# Fitting an antibody to a HicA toxin

The starting design is an antibody Fv modelled against the toxin component of a HicA-family toxin-antitoxin system from Bifidobacteriaceae. All structures and binding changes here are computational predictions, not observations.

Target: MQCLFTELINRHILICVKRKELEKKLNQLARSTNRQITWSEGGNHSKVCIGELATTVPRHNEINELTARSIIRYFERNLQA

Starting design: VH: EVQLQESGPSLVKPSQTLSLTCSVTGDSLRAPSRSWIRKFPGNKLEYMGYIMPFGVTDYHPSLKSRISITRDTSKNQYYLQLNSVTTEDTATYYCASLTQTVWGAGTTVTVSS VL: DIVLTQSPATLSVTPGDSVSLSCRASQSVGKQLHWYQQKSHESPRLLIKYASELQSGIPSRFSGSGSGTDFTLSINSVETEDFGMYFCQQFIKDPQTFGGGTKLEIK

Backbone model:
Amino acid sequence: MQCLFTELINRHILICVKRKELEKKLNQLARSTNRQITWSEGGNHSKVCIGELATTVPRHNEINELTARSIIRYFERNLQA
Amino acid sequence: EVQLQESGPSLVKPSQTLSLTCSVTGDSLRAPSRSWIRKFPGNKLEYMGYIMPFGVTDYHPSLKSRISITRDTSKNQYYLQLNSVTTEDTATYYCASLTQTVWGAGTTVTVSS
Amino acid sequence: DIVLTQSPATLSVTPGDSVSLSCRASQSVGKQLHWYQQKSHESPRLLIKYASELQSGIPSRFSGSGSGTDFTLSINSVETEDFGMYFCQQFIKDPQTFGGGTKLEIK
Repeated sequence: MQCLFTELINRHILICVKRKELEKKLNQLARSTNRQITWSEGGNHSKVCIGELATTVPRHNEINELTARSIIRYFERNLQA
Repeated sequence: EVQLQESGPSLVKPSQTLSLTCSVTGDSLRAPSRSWIRKFPGNKLEYMGYIMPFGVTDYHPSLKSRISITRDTSKNQYYLQLNSVTTEDTATYYCASLTQTVWGAGTTVTVSS
Repeated sequence: DIVLTQSPATLSVTPGDSVSLSCRASQSVGKQLHWYQQKSHESPRLLIKYASELQSGIPSRFSGSGSGTDFTLSINSVETEDFGMYFCQQFIKDPQTFGGGTKLEIK
């Protein structure tokens, strides 16, 4: 879901976070689990890898909060094994 | 440990669709993501594409019009479909973890009349 | 696409020799470069990750160095089980690409 101003008109409130805040949280997760974090670029998105785990990240400066939480939760759950 | 095993036909005729399955077993498979790589005769490796944990796929540009990578997370299986094959698609096909630290044994597919 | 050029294409050595294999990238890949070994009838095996980190279970005679565009895999005192193909791979930018390989063979 994109951070679009028009979504407010439909009584949906899109809460966005800065991409840099997501990056900061992922760096903290990588550090706390003693794993490397790397970023690479695909066609329409960035890719982030922590250890053996990877996923996509939107390139926008602001990211939908639910998307950012899903990414963080994915790494949190799977790095804690 | 994680184990990957490719399965599918060893012989496919030109213009047909190549379909392969990657079955995943082992101690812990927490990420529903995989890569597909192939090795041509002559030892040339080509990264074909991947599927990410949230279902995002991306493909090598030369394959994009005829490749599909999908999965069934309930079966812990990942699938490669390559349409309209030619003899140039003859290769050994591998599935691998996204970071290529674990590779399947590979399956050799010959495309021939 | 980022082209990885490996040299030499073939390297003939006697067990006990120390060797270096080169991988050069057409543009910077930072340290996002892996090295693989592939013996006949086997799957590729990760040796070195992130240009210089030795993968768990790989003998310490293997080492990697470099960053940016120039990378080296070194084998100190080649053993008979080391003969086979060696590939480098970049993963900083899609499409991920492999080098053409270096064949390490007995002299």

Numbering runs sequentially along each chain, with no antibody scheme, and binder residues are marked heavy or light.

The Fv lies across the target's strands and a neighbouring helix. CDR-H2 covers target A54 to T56 and reaches Y74 on the helix, while CDR-H3 meets target E52. The light chain follows the stretch from target Q36 to G42. Each round is compared with the current lead, initially this design.

1. Is the light D94→L variant a stronger binder than the current lead? No, it is predicted to be far weaker. This CDR-L3 aspartate forms a salt bridge with target K47 and sits against G42. With leucine, no reliable pose emerges, perhaps because the lysine loses its charged partner.

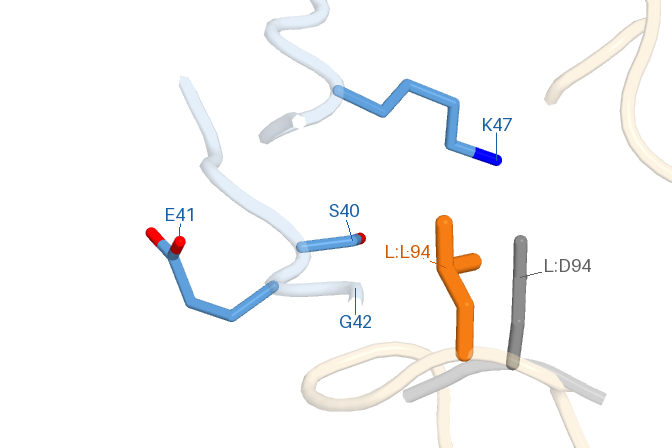
Light D94→L near target S40, E41, G42 and K47, with the old side chain gray, the new one orange and target residues blue. In every panel, a dashed line is a polar contact in that particular model; a bond that most other predictions lack is treated as absent in the text.

2. What's the verdict on heavy A31→R? Neutral, with predicted binding about the same. The CDR-H1 alanine rests against target Y74, whereas arginine only grazes it, and heavy F54 loses touch with target I71. The longer side chain finds no new partner, so alanine stays.

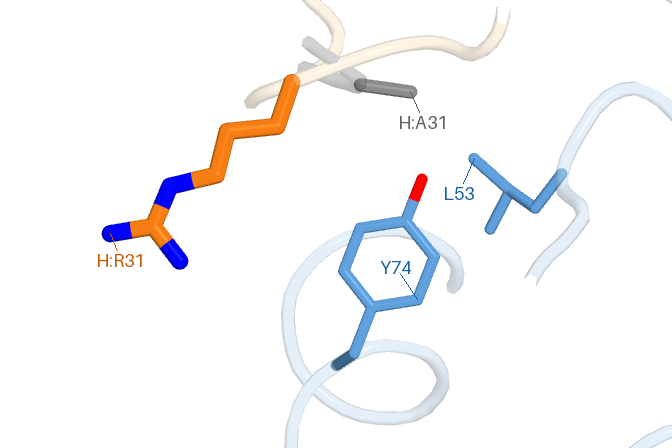
Heavy A31→R beside target L53 and Y74.

3. Is heavy T101→N an improvement on the current lead? Yes, predicted binding improves, and the mutation carries forward. Threonine hydrogen-bonds to target E52, while asparagine makes no lasting contact. The gain may come from its CDR-H3 neighbours: heavy T99 shifts its hydrogen bond from E52's side chain to its backbone and meets target C49, and heavy Q100 settles against E52.

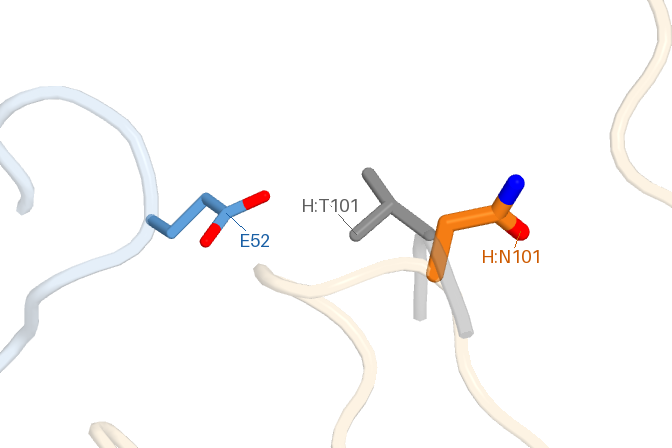
Heavy T101→N next to target E52.

4. Does light Y50→R make a stronger binder? No, a far weaker one in the prediction. The CDR-L2 tyrosine lies against target Q36 and T38, and the arginine variant has no dependable pose. A flexible, charged chain is probably a poor substitute for that flat ring.

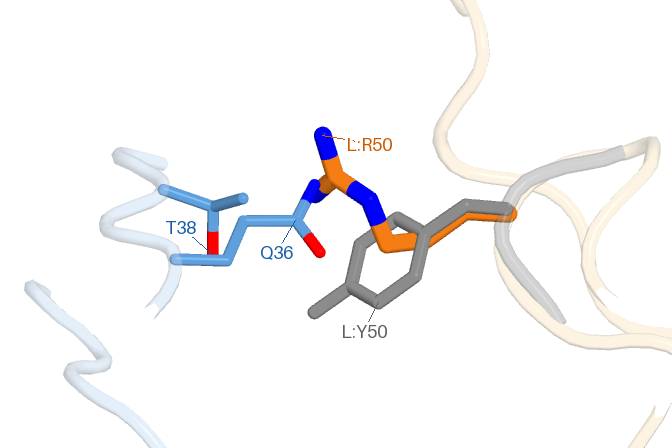
Light Y50→R, overlaid on the earlier pose, with target Q36 and T38.

5. What's the verdict on heavy R30→W, heavy V56→H and light Y50→T together? Unfavourable, with far weaker predicted binding. In the lead, heavy R30 skims target Y74 and N78, heavy V56 sits on target T56, and light Y50 covers target Q36 and T38. The variant cannot be placed with confidence, and no single mutation can be blamed.

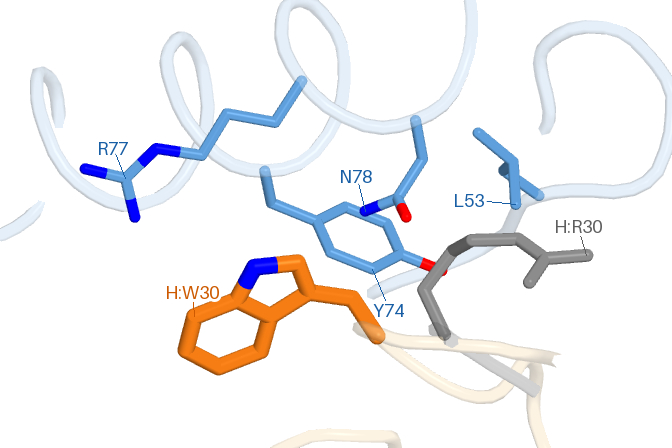
Heavy R30→W, overlaid on the earlier pose, with target L53, Y74, R77 and N78.

6. Is light Y50→N an improvement? No, it's a large predicted step backward, again without a trustworthy pose. Asparagine is small and neutral, so arginine's charge cannot be the whole story at this position. Every replacement tried removes the aromatic surface against target Q36 and T38, which suggests the ring matters.

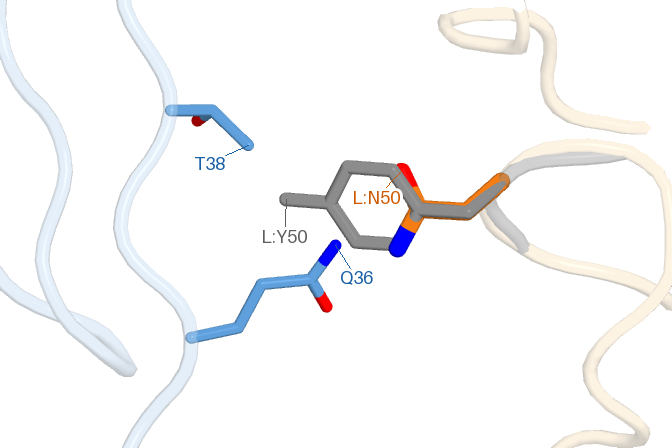
Light Y50→N, overlaid on the earlier pose, with target Q36 and T38.

7. Do heavy M52→D, light D94→L and light Q96→E make a stronger binder? Yes, far stronger in the prediction, and all three join the lead. Heavy M52 spread across target K47 and A54 to T56, whereas aspartate hydrogen-bonds to T56's side chain and backbone. Light E96 forms a salt bridge with K47, which glutamine only brushed. Light L94 fits against target S40 to G42, keeping its backbone bond to E41. Hydrogen bonds to target G43 and H45 go, but heavy S33 gains one to A54's backbone. The credit cannot be divided, though glutamate taking over the lysine plausibly explains why leucine is tolerated here and not in round 1.

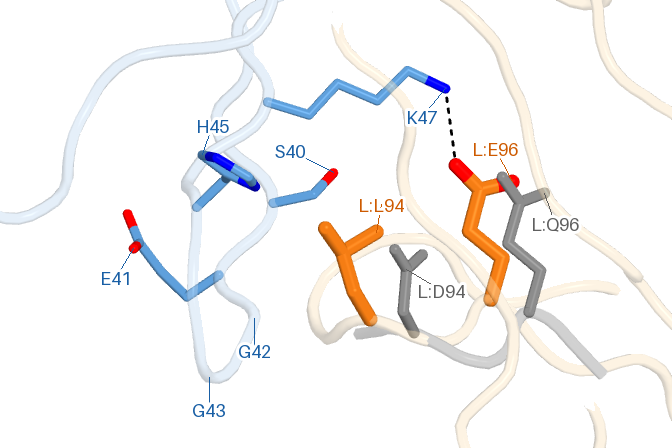
Light D94→L and Q96→E among target S40, E41, G42, G43, H45 and K47.

8. What's the verdict on heavy A31→R, heavy N101→H and light K93→Q? Unfavourable, with a large drop in predicted binding. Heavy R31 grazes target Y74, heavy H101 adds a hydrogen bond to target E52, and light Q93 loses lysine's faint contact with target E41. Elsewhere, the heavy chain loses packing against target L53, T55 and T56. That loosening may outweigh any new hydrogen bonding.

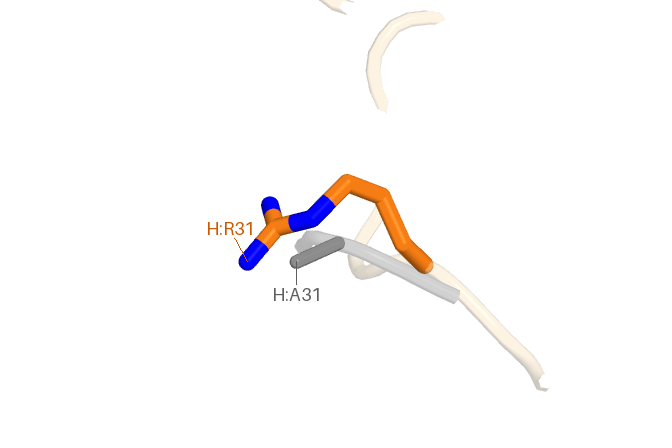
Heavy A31→R, with the old binder overlaid on the new pose and no target residue close enough to draw.

9. Is heavy D52→S an improvement? No, predicted binding falls a long way. Serine only skims target T55 and T56, giving up aspartate's hydrogen bonds to T56. Heavy S33 also loses its bond to target A54, and heavy V56 slips off T56. The carboxylate appears to anchor this patch in a way a shorter hydroxyl side chain cannot.

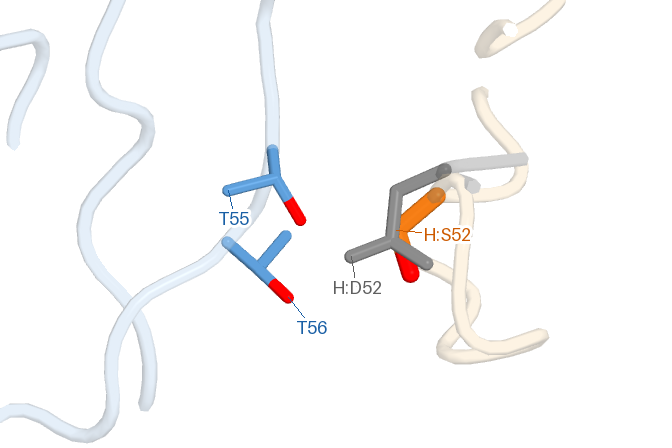
Heavy D52→S beside target T55 and T56.

10. Do heavy Y50→F, heavy D52→Y and light Q32→N strengthen binding? No, it is predicted to be far weaker, with no convincing pose. The mutations remove a hydroxyl near target K47 and T56, put a bulky ring in the aspartate's place, and shorten the glutamine that hydrogen-bonds to target W39's backbone. Losing the aspartate is a likely contributor given round 9, but it is not isolated here.

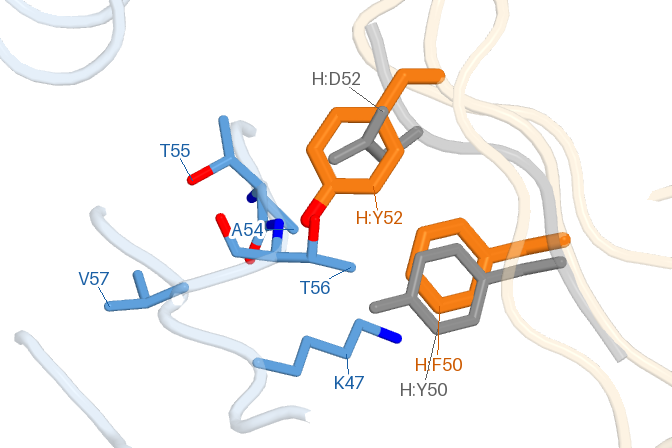
Heavy D52→Y and Y50→F, overlaid on the earlier pose, with target K47, A54, T55, T56 and V57.

11. What's the verdict on heavy Q100→R, light Q32→H and light F91→Y? Unfavourable, as predicted binding is much weaker. The pose shifts, and heavy R100 grazes target Y74 rather than pairing with E52, where glutamine sat. Light H32 and Y91 reach target C49 and G51, giving up their predecessors' hydrogen bonds to W39 and S40. The new contacts seem to come at the heavy chain's expense, since it loses contacts along target L53 to T55.

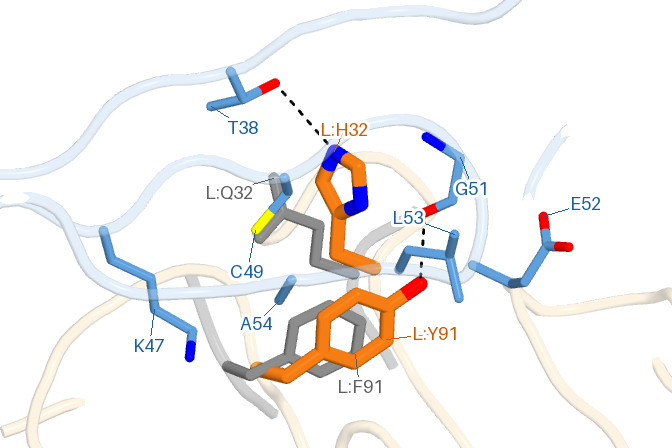
Light F91→Y and Q32→H, with the old binder overlaid on the new pose, near target T38, K47, C49 and G51 to A54.

12. Are heavy L29→I, R30→W and T57→N an improvement? No, they are a big predicted step backward. Tryptophan removes a positive charge near target R77 and lies against Y74 and N78, which looks attractive. But isoleucine loses leucine's contacts with target L53 and N78, and the pose moves. Heavy N57, like threonine, hardly reaches target H45. The lost leucine packing may matter, though the mutations cannot be separated.

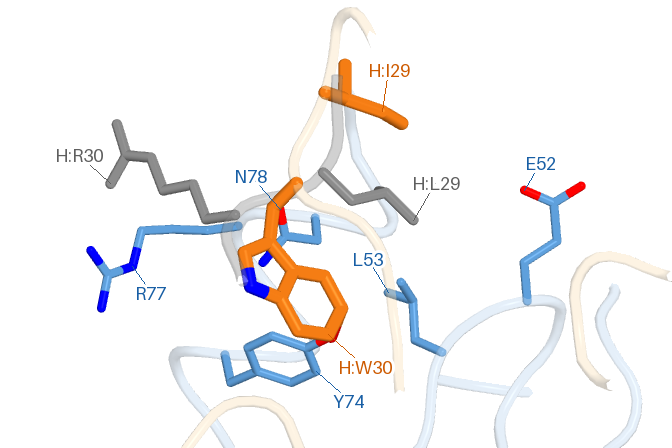
Heavy R30→W and L29→I near target E52, L53, Y74, R77 and N78.

13. Is the heavy S33→A variant a stronger binder? No, it is predicted to be about equivalent, and serine stays. Alanine trades the hydrogen bond to target A54's backbone for simple packing against that residue. The bond therefore seems dispensable when another small side chain fills the space.

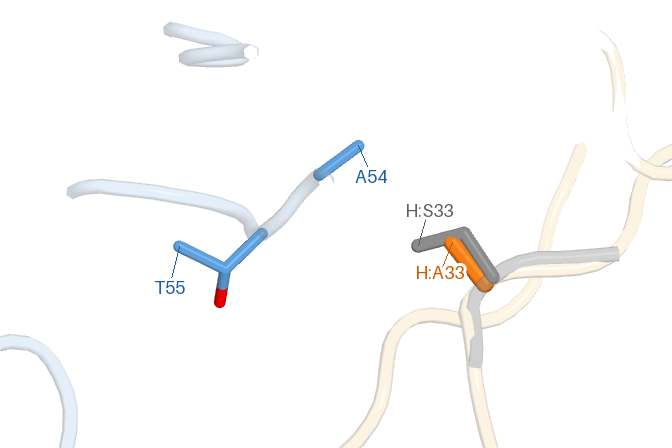
Heavy S33→A beside target A54 and T55.

14. What's the verdict on heavy Y50→Q, heavy V56→F and light I92→F? Unfavourable, with much weaker predicted binding. Glutamine gains a hydrogen bond to target K47 but loses tyrosine's contact with T56, and heavy F56 meets T56 less closely than valine did. Light F92 keeps the backbone bond to target E41, while light F91 comes off target T38. Thinner packing around these threonines could explain the loss.

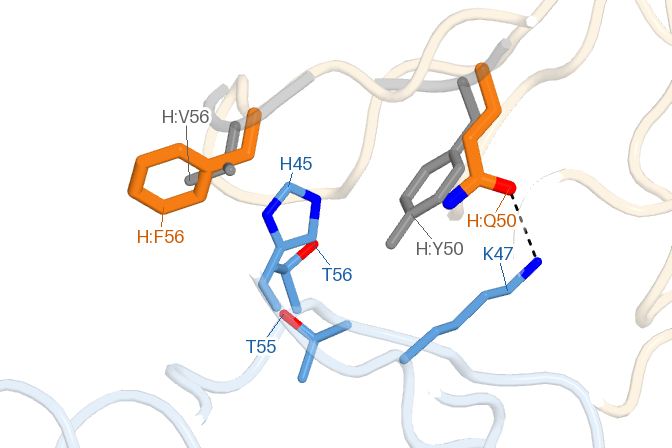
Heavy Y50→Q and V56→F with target H45, K47, T55 and T56.

15. Is light K93→Q an improvement? No, predicted binding is on par, and lysine stays. Either residue makes only glancing contact with target E41, so the charge seems to add little. This also points to the heavy-chain mutations as the likelier cause of the drop in round 8.

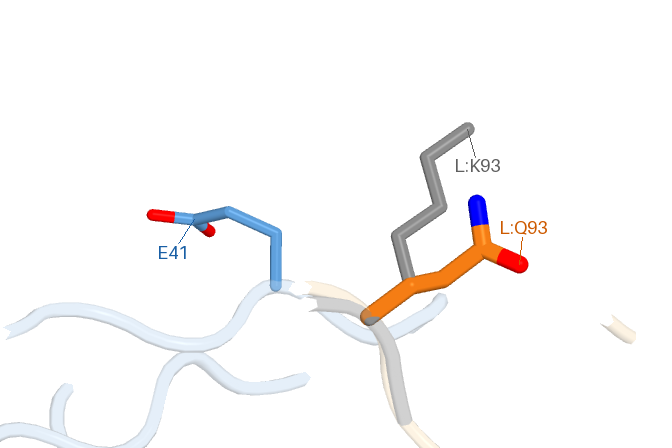
Light K93→Q next to target E41.

The best design overall is the lead from round 7, carrying heavy M52→D and T101→N with light D94→L and Q96→E. It is predicted to bind far better than the start, with moderate confidence in the modelled interface.

Final design: VH: EVQLQESGPSLVKPSQTLSLTCSVTGDSLRAPSRSWIRKFPGNKLEYMGYIDPFGVTDYHPSLKSRISITRDTSKNQYYLQLNSVTTEDTATYYCASLTQNVWGAGTTVTVSS VL: DIVLTQSPATLSVTPGDSVSLSCRASQSVGKQLHWYQQKSHESPRLLIKYASELQSGIPSRFSGSGSGTDFTLSINSVETEDFGMYFCQQFIKLPETFGGGTKLEIK

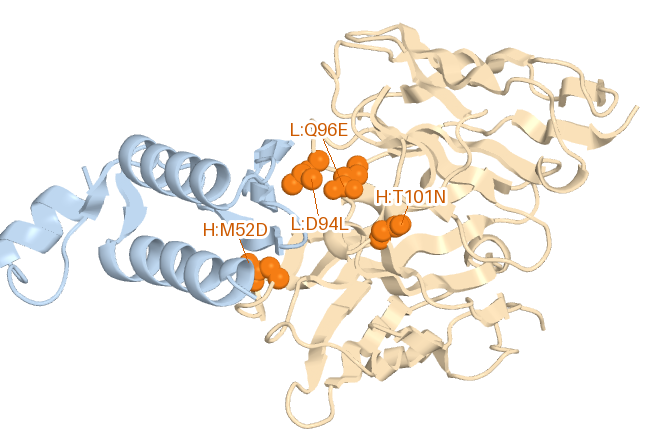
The final complex, with the target pale blue, the binder pale orange and side chains that differ from the start as orange spheres.

So what does this target want? The predictions favor an aspartate at heavy 52 to hydrogen-bond with target T56, flanked by heavy Y50 and V56. They favor an acidic partner for target K47, supplied by light E96, with leucine at light 94 only alongside it. Light 50 appears to need its aromatic ring over target Q36 and T38, and asparagine beats threonine at heavy 101, apparently by letting its neighbours settle around target E52.

The modelled interface also rests on light Q32, F91 and I92 along target T38 to E41, heavy L29 against target L53, and heavy F54 on the helix, though none was tested alone. Heavy 33 accepts alanine and light 93 accepts glutamine. The predictions argue against leaving target K47 unpaired, shrinking the heavy 52 aspartate, or trading established packing for an extra hydrogen bond.